Engineer: The target is hydrogenase maturation factor HypA from Clostridium: MHETAVICEVVDIVLKTAKDNFLEKITKVILHIGEFSCIQEDQLKFSYKIISKDTLLEGSDLIIEWVKPLAYCSHCNETFPVSFTHKECPICHKVSEKIVSGYDTYVYSIEGD

The starting minibinder is: NIYIDLNNIKIQGKYPKSISPPLASEIRRFLYGAGNDALLREFAKLLRMHPAGDKLTKKDFDPAFAKASPKDRAELAAIRDKMIAESRQ

Folding the sequences together gives this model.
């Protein structure tokens, strides 16, 4: 996923929300980002700094809360943590078929006045 | 101060094209190296106007060139040409 495209969509959402709630300034934006998204934090924050210039978002804090990846084992009906190098169910030891979290990016909240 | 819970609005990938990671790094180095707030602001406007990787033209960069110092214009032109080429793929 490309960080600039993600930030453009984030900014669209936040500016619309600010307009709908009559906010004149944004001070904080909190994102939930999956660890499996492969988003580079430094590049994401740079893109945010650039894209936010001359908007209600300029000078605001972009806060990233990372989401740990989880898989679901349909055999054991169990959700368990995974990594890029270890995706085995801890009960049946089969490689997981389904990642249920950790790929996606969300806009969680904003603060402003 | 007002807090708004957005209930985890999912990023949908609305903008499927974007600047490739190598070019994005090149742009970052250039903009920080130039140290030119006016140029940076015009570049930000350009990026906001073309979030979907819309086909870019040389004219789209005219405001950025108007703000660039003479020493930076050659590198800005190279970046422009790379961005235009990527926008048309």
């Amino acid at each position: 996923m490309h960080e600039t495209a993600v930030i453009c969509e984030v900014v669209d959402i936040v500016l619309k929300t600010a307009k709908d709630n009559f906010l004149e300034k944004i001070t904080k934006v909190i994102l939930h980002i999956g660890e499996f998204s492969c988003i580079q934090e430094d590049q994401l924050k740079f893109s945010y700094k650039i894209i936010s210039k001359d908007t209600l978002l300029e000078g605001s804090d972009l806060i990233i809360e990372w989401v740990k990846p989880l898989a679901y084992c349909s055999h054991c009906n169990e959700t368990f943590p995974v990594s890029f190098t270890h995706k085995e169910c801890p009960i049946c030891h089969k490689v997981s078929e389904k990642i249920v979290s950790g790929y996606d990016t969300y806009v969680y909240s904003i603060e402003g006045d | 101060n007002i807090y708004i819970d957005l209930n985890n609005i999912k990023i949908q990938g609305k903008y499927p094209k974007s600047i490739s990671p190598p070019l994005a790094s090149e742009i970052r180095r250039f903009l920080y190296g130039a140290g030119n707030d006016a140029l940076l602001r015009e570049f930000a406007k350009l990026l906001r106007m073309h979030p979907a990787g819309d086909k870019l033209t040389k004219k789209d960069f005219d405001p950025a060139f108007a703000k660039a110092s003479p020493k930076d214009r050659a590198e800005l032109a190279a970046i422009r040409d790379k961005m235009i080429a990527e926008s048309r793929q």

Every structure and every effect on binding here is computed rather than measured, and reflects how a structure prediction model judges the interface.

What does Y32E do to the starting binder?

Analyst: Y32E is predicted to strengthen binding greatly, and this mutant becomes the incumbent. Tyr32, in the binder's first helix, rests against the target's Phe46, and so does the glutamate. Elsewhere, binder Ser18, Ile19 and Ala52 pick up contacts around target Thr4 and Ala5, while binder Leu47 and Arg48 lose their packing against target Ile51. The binder may be settling differently, since the contact at position 32 does not itself explain the gain.

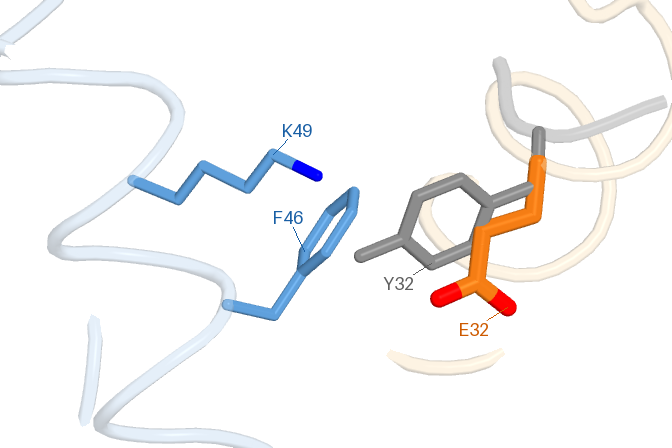
Y32E beside target Phe46 and Lys49, with the old side chain in gray, the new one in orange and target residues in blue. The close-ups each come from a single predicted structure, whose polar contacts are dashed; the text follows the consensus of the predictions, so the two can differ.

Engineer: With Glu32 in place, what about I11V?

Analyst: The modelled interaction is about as strong as before, so the incumbent keeps Ile11. This loop residue lies against target Glu9, Val10 and Thr105, and its backbone hydrogen bonds to that of Thr105. Valine, a carbon shorter, loses Val10 but retains the rest, which seems to be enough.

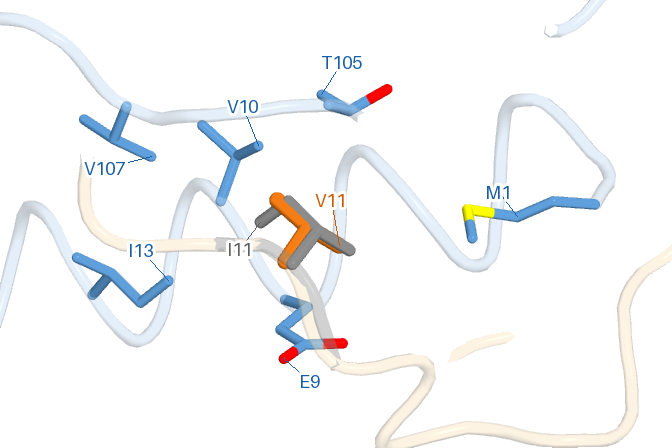
I11V among target Glu9, Val10, Ile13 and Thr105.

Engineer: How does R41F fare in the second helix?

Analyst: It is predicted to be very damaging and is dropped. Binder Arg41 forms salt bridges with target Asp54 and Glu58, despite sitting near the positive Lys53. Phenylalanine can lean on Lys53 and Asp54 but has no charge to offer the acids. Losing those bridges is the likely cost, and the recently gained contacts of binder Ser18 and Ile19 also disappear.

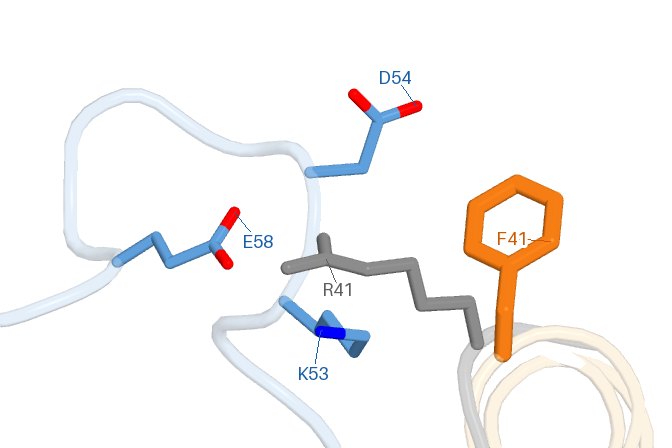
R41F with target Lys53, Asp54 and Glu58.

Engineer: What happens with Y3L/N8L/D37H?

Analyst: The modelled interaction gets much weaker, and the incumbent stands. Before the edits, binder Tyr3 touches target Ser109, binder Asn8 hydrogen bonds to target His32 and meets Tyr106, and binder Asp37 only grazes target Lys53. The mutant cannot be placed reliably on the target. Leucine could not make the asparagine's side-chain hydrogen bond, but any of the three edits could be responsible.

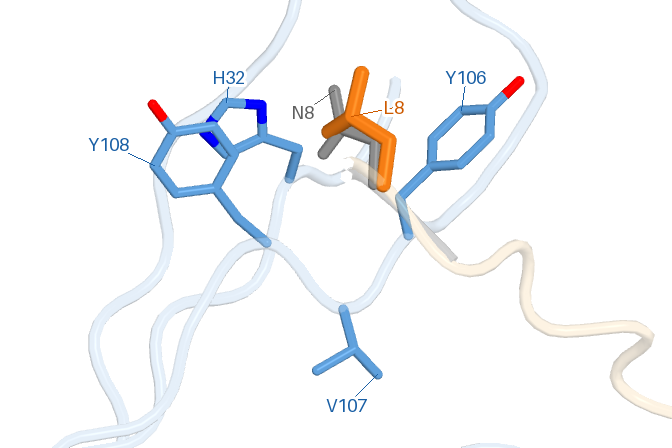
The N8L edit near target His32, Tyr106, Val107 and Tyr108.

Engineer: And A44Y alone?

Analyst: A44Y is predicted to weaken binding severely, so alanine stays. Ala44 sits in the binder's second helix, directly against target Ile50 and Lys53. With tyrosine there, no trustworthy bound arrangement emerges. A reasonable inference is that the helix approaches the target closely enough here to fit a methyl group but not an aromatic ring.

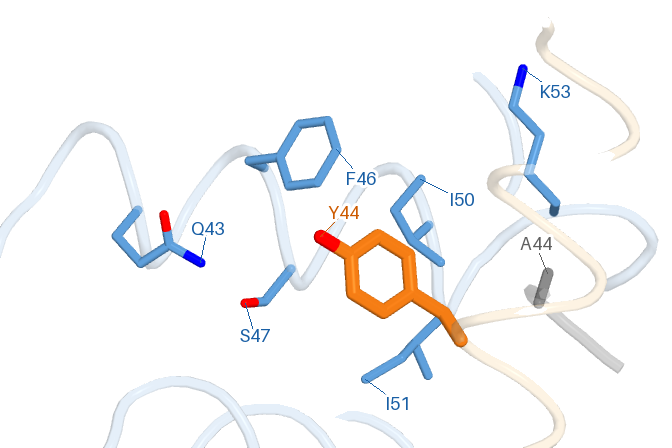
A44Y laid onto the incumbent's pose, near target Phe46, Ser47, Ile50 and Lys53.

Engineer: What about enlarging another alanine, with A24L?

Analyst: This edit is predicted to be advantageous, and the incumbent now carries Y32E/A24L. Ala24, in the binder's first helix, hardly reaches target Gln43. Leucine fits against Thr4, Gln43 and Phe46, probably filling spare room with nonpolar surface. Binder Ser18 and Ile19 also gain hydrogen bonds to target Thr4, and the backbone of binder Pro21 gains one to target Gln43, although binder Glu32 loses its hold on target Phe46.

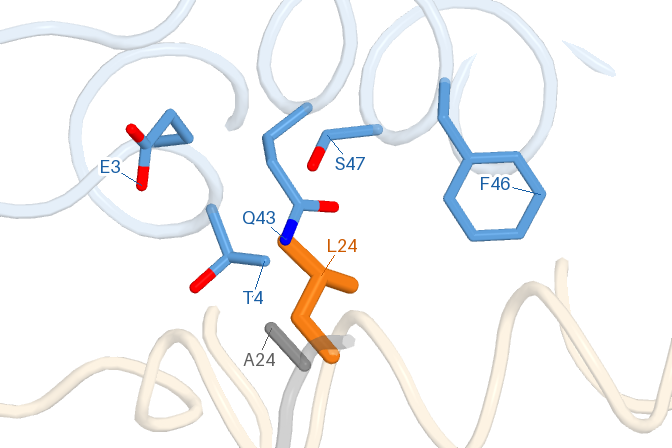
A24L with target Thr4, Gln43 and Phe46.

Engineer: How does D37A/F43W/A52L compare with that?

Analyst: Predicted binding is far weaker, and none of these second-helix edits is kept. Binder position 37 loses its faint contact with target Lys53, and the new Trp43 merely brushes target Ile50. Binder Ala52 rests on target Ala5, whereas leucine finds no consistent partner. Binder Ser18 and Ile19 also lose their hydrogen bonds to target Thr4. The added bulk may disturb the fit, but the edits cannot be judged separately.

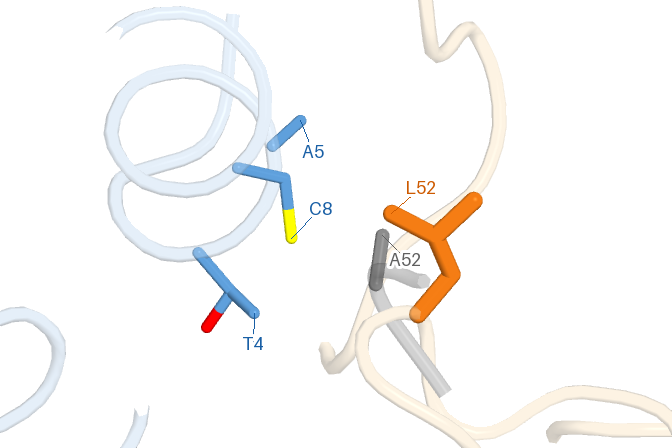
The A52L edit near target Thr4, Ala5 and Cys8.

Engineer: What does K10R do?

Analyst: It leaves predicted binding essentially unchanged, and Lys10 remains. This binder loop residue lies along target Asp104 and Tyr106, forming a salt bridge with the aspartate. Arginine keeps both neighbours without the bridge, suggesting that this particular charge pair is dispensable.

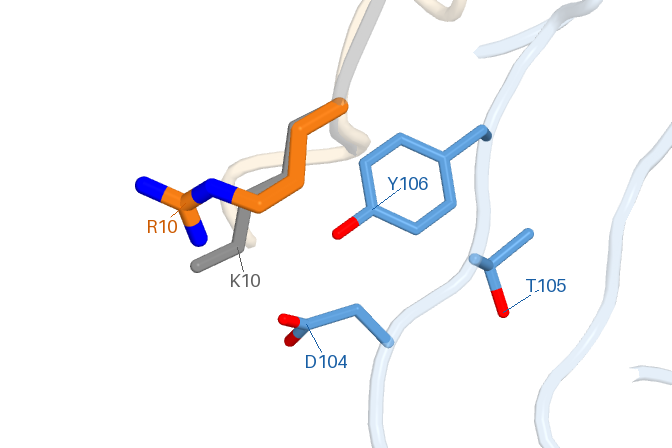
K10R beside target Asp104, Thr105 and Tyr106.

Engineer: And L40E, which puts a charge on the second helix?

Analyst: L40E is predicted to be tolerated, with no clear gain, so the incumbent is unchanged. Binder Leu40 contacts target Ile50 and Lys53. Glutamate preserves both contacts and adds a salt bridge to the lysine. Elsewhere, binder Ile27, Leu31 and Asp37 gain contacts while Ala44, Arg48 and Ala52 lose some, so the changes may offset one another.

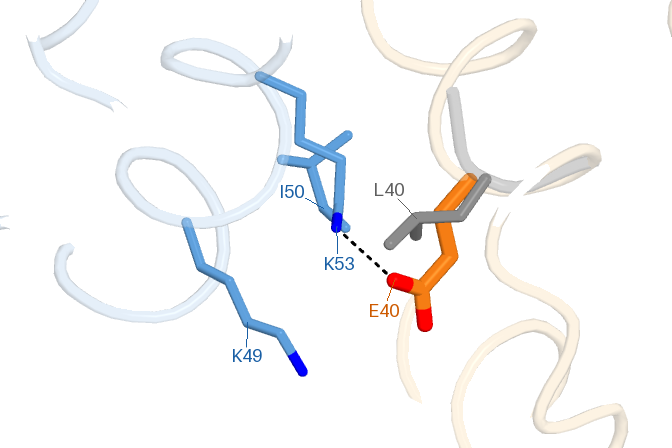
L40E with target Lys49, Ile50 and Lys53.

Engineer: What comes of S18K/A44Q/R48I?

Analyst: The combination is predicted to be highly damaging and is set aside. In the incumbent, Ser18 hydrogen bonds to target Thr4 and the backbone of Ala5. Binder Ala44 nestles against target Ile50 and Lys53, and binder Arg48 hydrogen bonds to the target backbone at Ile51 and Lys53. The mutant has no dependable docked structure. Crowding at position 44 would agree with A44Y, but lost hydrogen bonds are equally plausible.

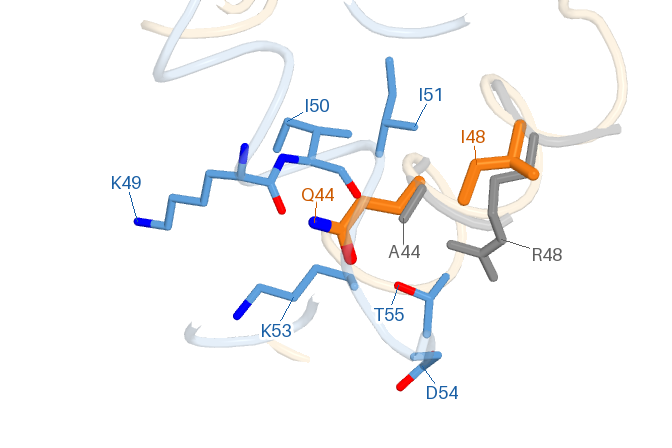
A44Q and R48I laid onto the incumbent's pose, near target Ile50, Ile51, Lys53 and Thr55.

Engineer: How about L47F?

Analyst: The modelled interaction holds steady, and the incumbent stays as it is. Leu47, in the binder's second helix, only skims target Ile50 and Ile51. Phenylalanine engages both, along with Thr4 and Phe46, and its ring suits this largely hydrophobic patch. However, the hydrogen bond from binder Pro21 and the salt bridge from binder Arg28 are lost, which may cancel any benefit.

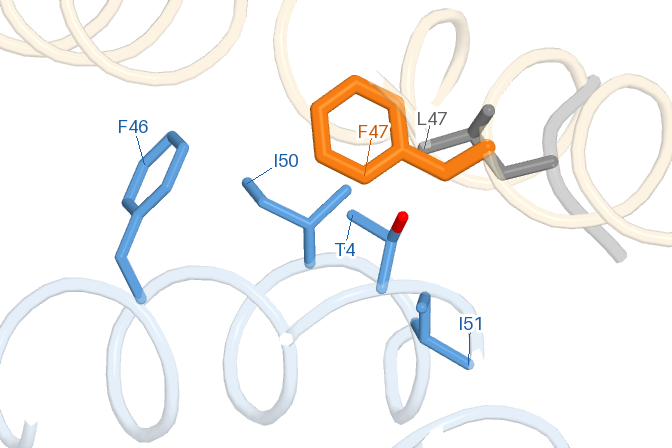
L47F among target Thr4, Phe46, Ile50 and Ile51.

Engineer: What is the result for N8T/K14L/R28P?

Analyst: It is predicted to weaken binding sharply, so nothing carries forward. Binder Asn8 normally hydrogen bonds to target His32, while binder Lys14 and Arg28 pair with target Asp12 and Asp42. The mutant's position on the target is too uncertain to read contacts from. Proline may disrupt the first helix, and Asn8 is also replaced in Y3L/N8L/D37H, but neither suspicion is isolated.

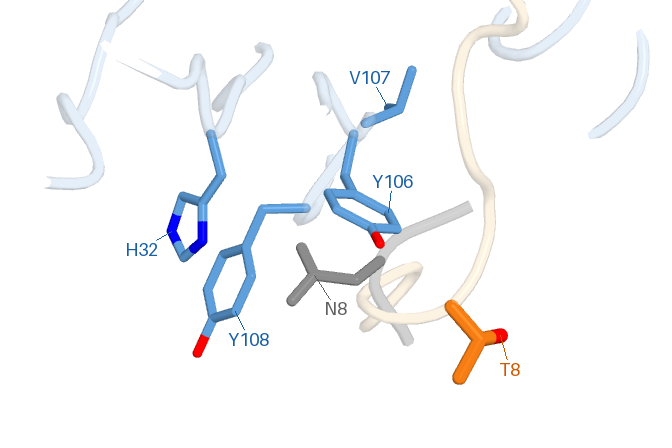
The N8T edit near target His32, Tyr106, Val107 and Tyr108.

Engineer: What does I11V do now that Leu24 is present?

Analyst: Again it is predicted to be neutral, and isoleucine stays. Valine gives up target Val10 but keeps Met1, Glu9 and the backbone hydrogen bond with Thr105. In both settings, the extra carbon appears to contribute little.

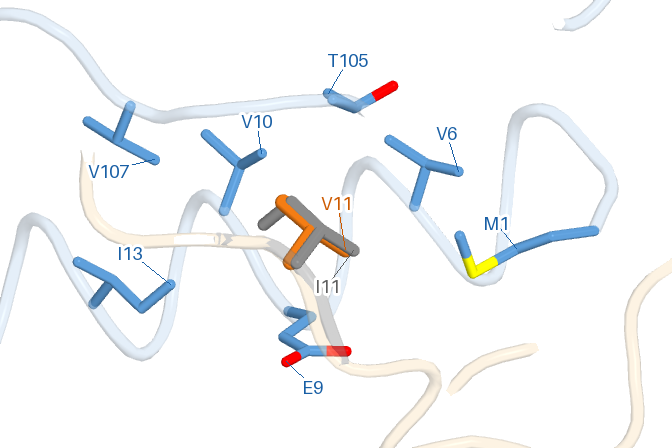
I11V with target Met1, Glu9, Val10 and Thr105.

Engineer: And R28Q by itself?

Analyst: Predicted binding is about the same, so the incumbent retains Arg28. Glutamine loses the salt bridge to target Asp42 but still lies against Phe46. That argues against the missing bridge alone explaining the mutant containing R28P. Unlike proline, glutamine is also comfortable within a helix.

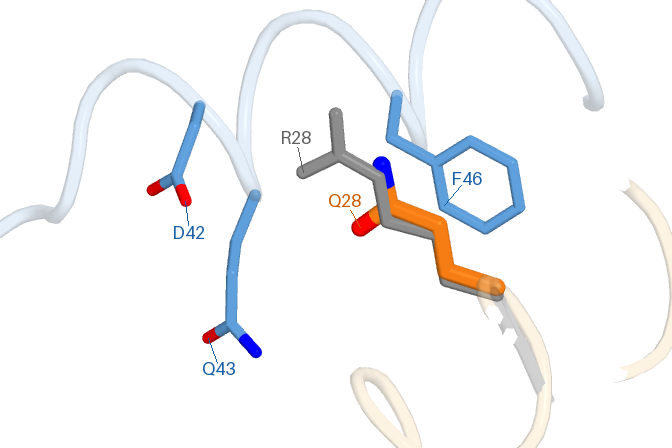
R28Q beside target Asp42, Gln43 and Phe46.

Engineer: What about Y15A in the binder's loop?

Analyst: The modelled interaction gets weaker, and tyrosine is kept. Tyr15 spreads across target Ala5, Cys8, Glu9 and Asp12 and hydrogen bonds to Asp12. Alanine reaches only Ala5. Neighbouring binder Lys14 also loses its contacts with target Glu9 and Asp12, so the ring probably both covers the target helix and steadies the loop.

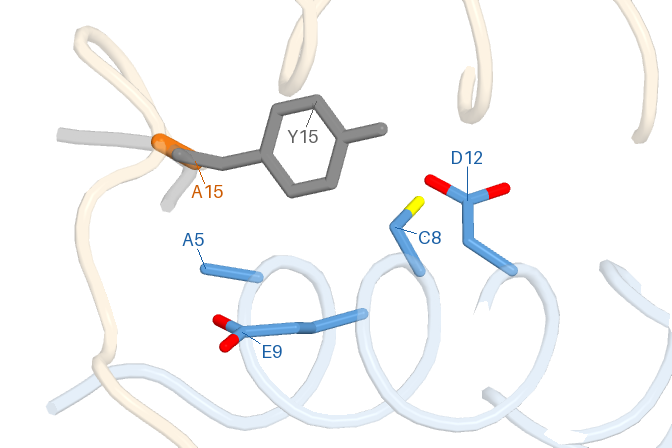
Y15A against target Ala5, Cys8, Glu9 and Asp12.

Engineer: How does I2R do in the binder's strand?

Analyst: It makes no appreciable difference to predicted binding and is not adopted. Like isoleucine, arginine touches target Leu23 and pairs backbone to backbone with Gly112. It adds a hydrogen bond to the backbone of target Asn21, while binder Ile4 loses some packing. Strand pairing may matter more here than the side chain does.

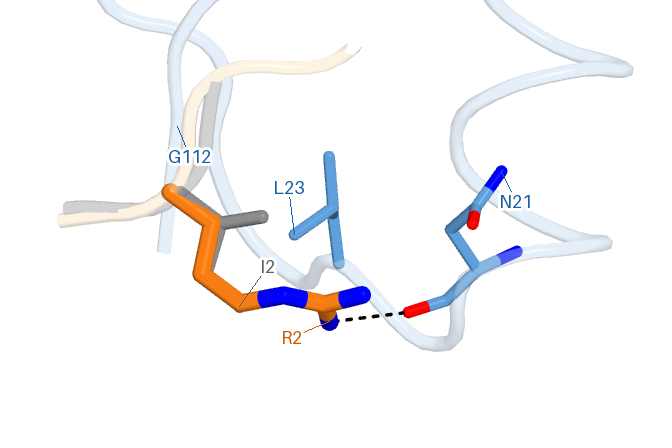
I2R with target Asn21, Leu23 and Gly112.

Engineer: What happens with L40E/L47F/P51A?

Analyst: The modelled interaction gets stronger, and all three edits join the incumbent. Binder Glu40 bridges to target Lys53, binder Phe47 covers target Thr4, Phe46, Ile50 and Ile51, and binder Ala51 retains the proline's contact with target Cys8. L40E and L47F are each neutral alone. Removing proline might let the second helix seat them better, but without a separate P51A mutant, the gain belongs to the combination.

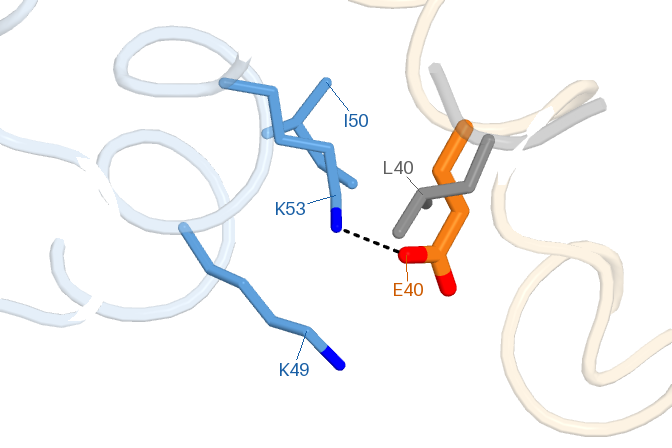
The L40E edit of the combined mutant, with target Lys49, Ile50 and Lys53.

Engineer: From there, what does E40G do?

Analyst: It is predicted to be tolerated without improving anything, so Glu40 stays. Glycine loses the salt bridge and is left at the fringe of target Ile50 and Lys53, while binder Ile27 gains contact with target Phe46. The glutamate side chain therefore seems unnecessary for maintaining the combination's advantage.

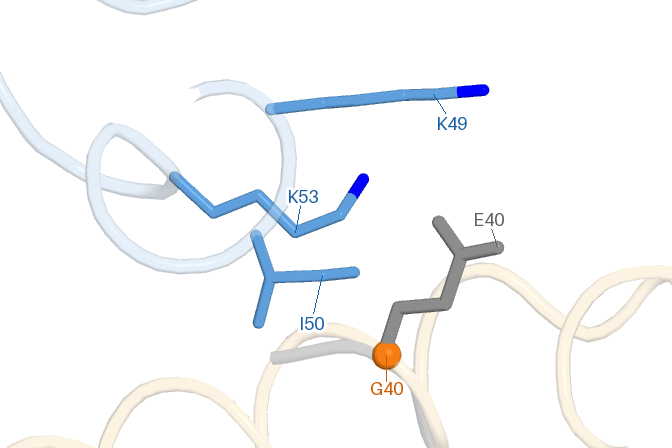
E40G near target Lys49, Ile50 and Lys53.

Engineer: And E40S?

Analyst: Predicted binding stays level, leaving the incumbent in place. Serine touches target Lys53 but gives up the salt bridge and the packing against Ile50. Together with the leucine and glycine comparisons, this suggests that binder position 40 is permissive.

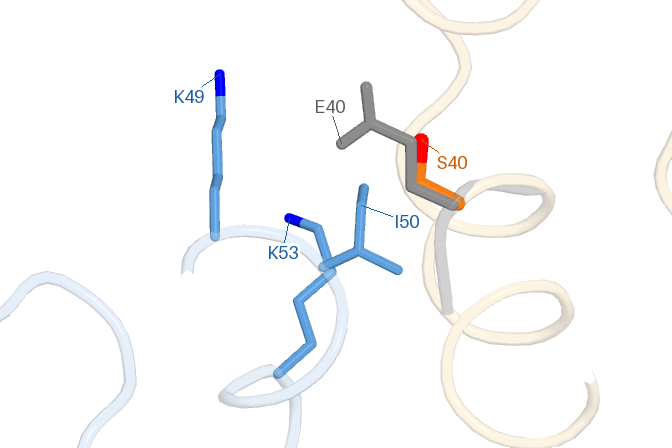
E40S near target Lys49, Ile50 and Lys53.

Engineer: Which design ranks highest overall?

Analyst: The mutant carrying A24L/Y32E/L40E/L47F/P51A, which has a confidently modelled interface and is predicted to bind much more strongly than the start. Its sequence is: NIYIDLNNIKIQGKYPKSISPPLLSEIRRFLEGAGNDALEREFAKLFRMHAAGDKLTKKDFDPAFAKASPKDRAELAAIRDKMIAESRQ

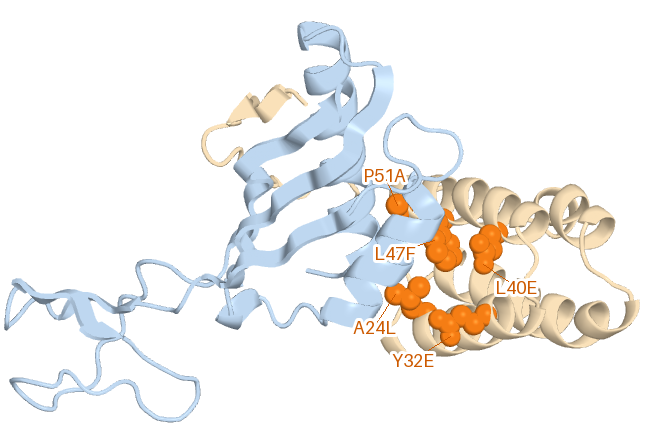
The whole final complex, with the target in pale blue, the binder in pale orange and side chains that differ from the start as orange spheres.

Engineer: So what does this target want from a binder?

Analyst: The predictions favor an extended segment, binder Ile2 through Ile11, whose backbone pairs with the target strand from Thr105 to Gly112. The following loop directs backbone hydrogen bonds at target Glu9, and tyrosine is preferred to alanine at binder position 15, where it covers the target helix and bonds to Asp12.

On the binder's helices, they favor hydrophobic side chains facing target Thr4, Phe46, Ile50 and Ile51: leucine at 24, and phenylalanine at 47 as part of the combination with Ala51. Position 44 appears to need something small, and position 41 a positive side chain that reaches target Asp54 and Glu58. Glutamate is strongly preferred to tyrosine at binder position 32, for reasons the contacts leave unclear.

Binder positions 2, 10, 11, 28 and 40 accept the single edits tried, so not every salt bridge needs preserving. The predictions argue against a bulky ring at 44, a hydrophobic replacement for Arg41 and trimming Tyr15. More tentatively, because the evidence comes from combined edits, they disfavor proline at 28, extra bulk at 43 and 52, and giving up the hydrogen bonds of binder Asn8, Ser18 and Arg48.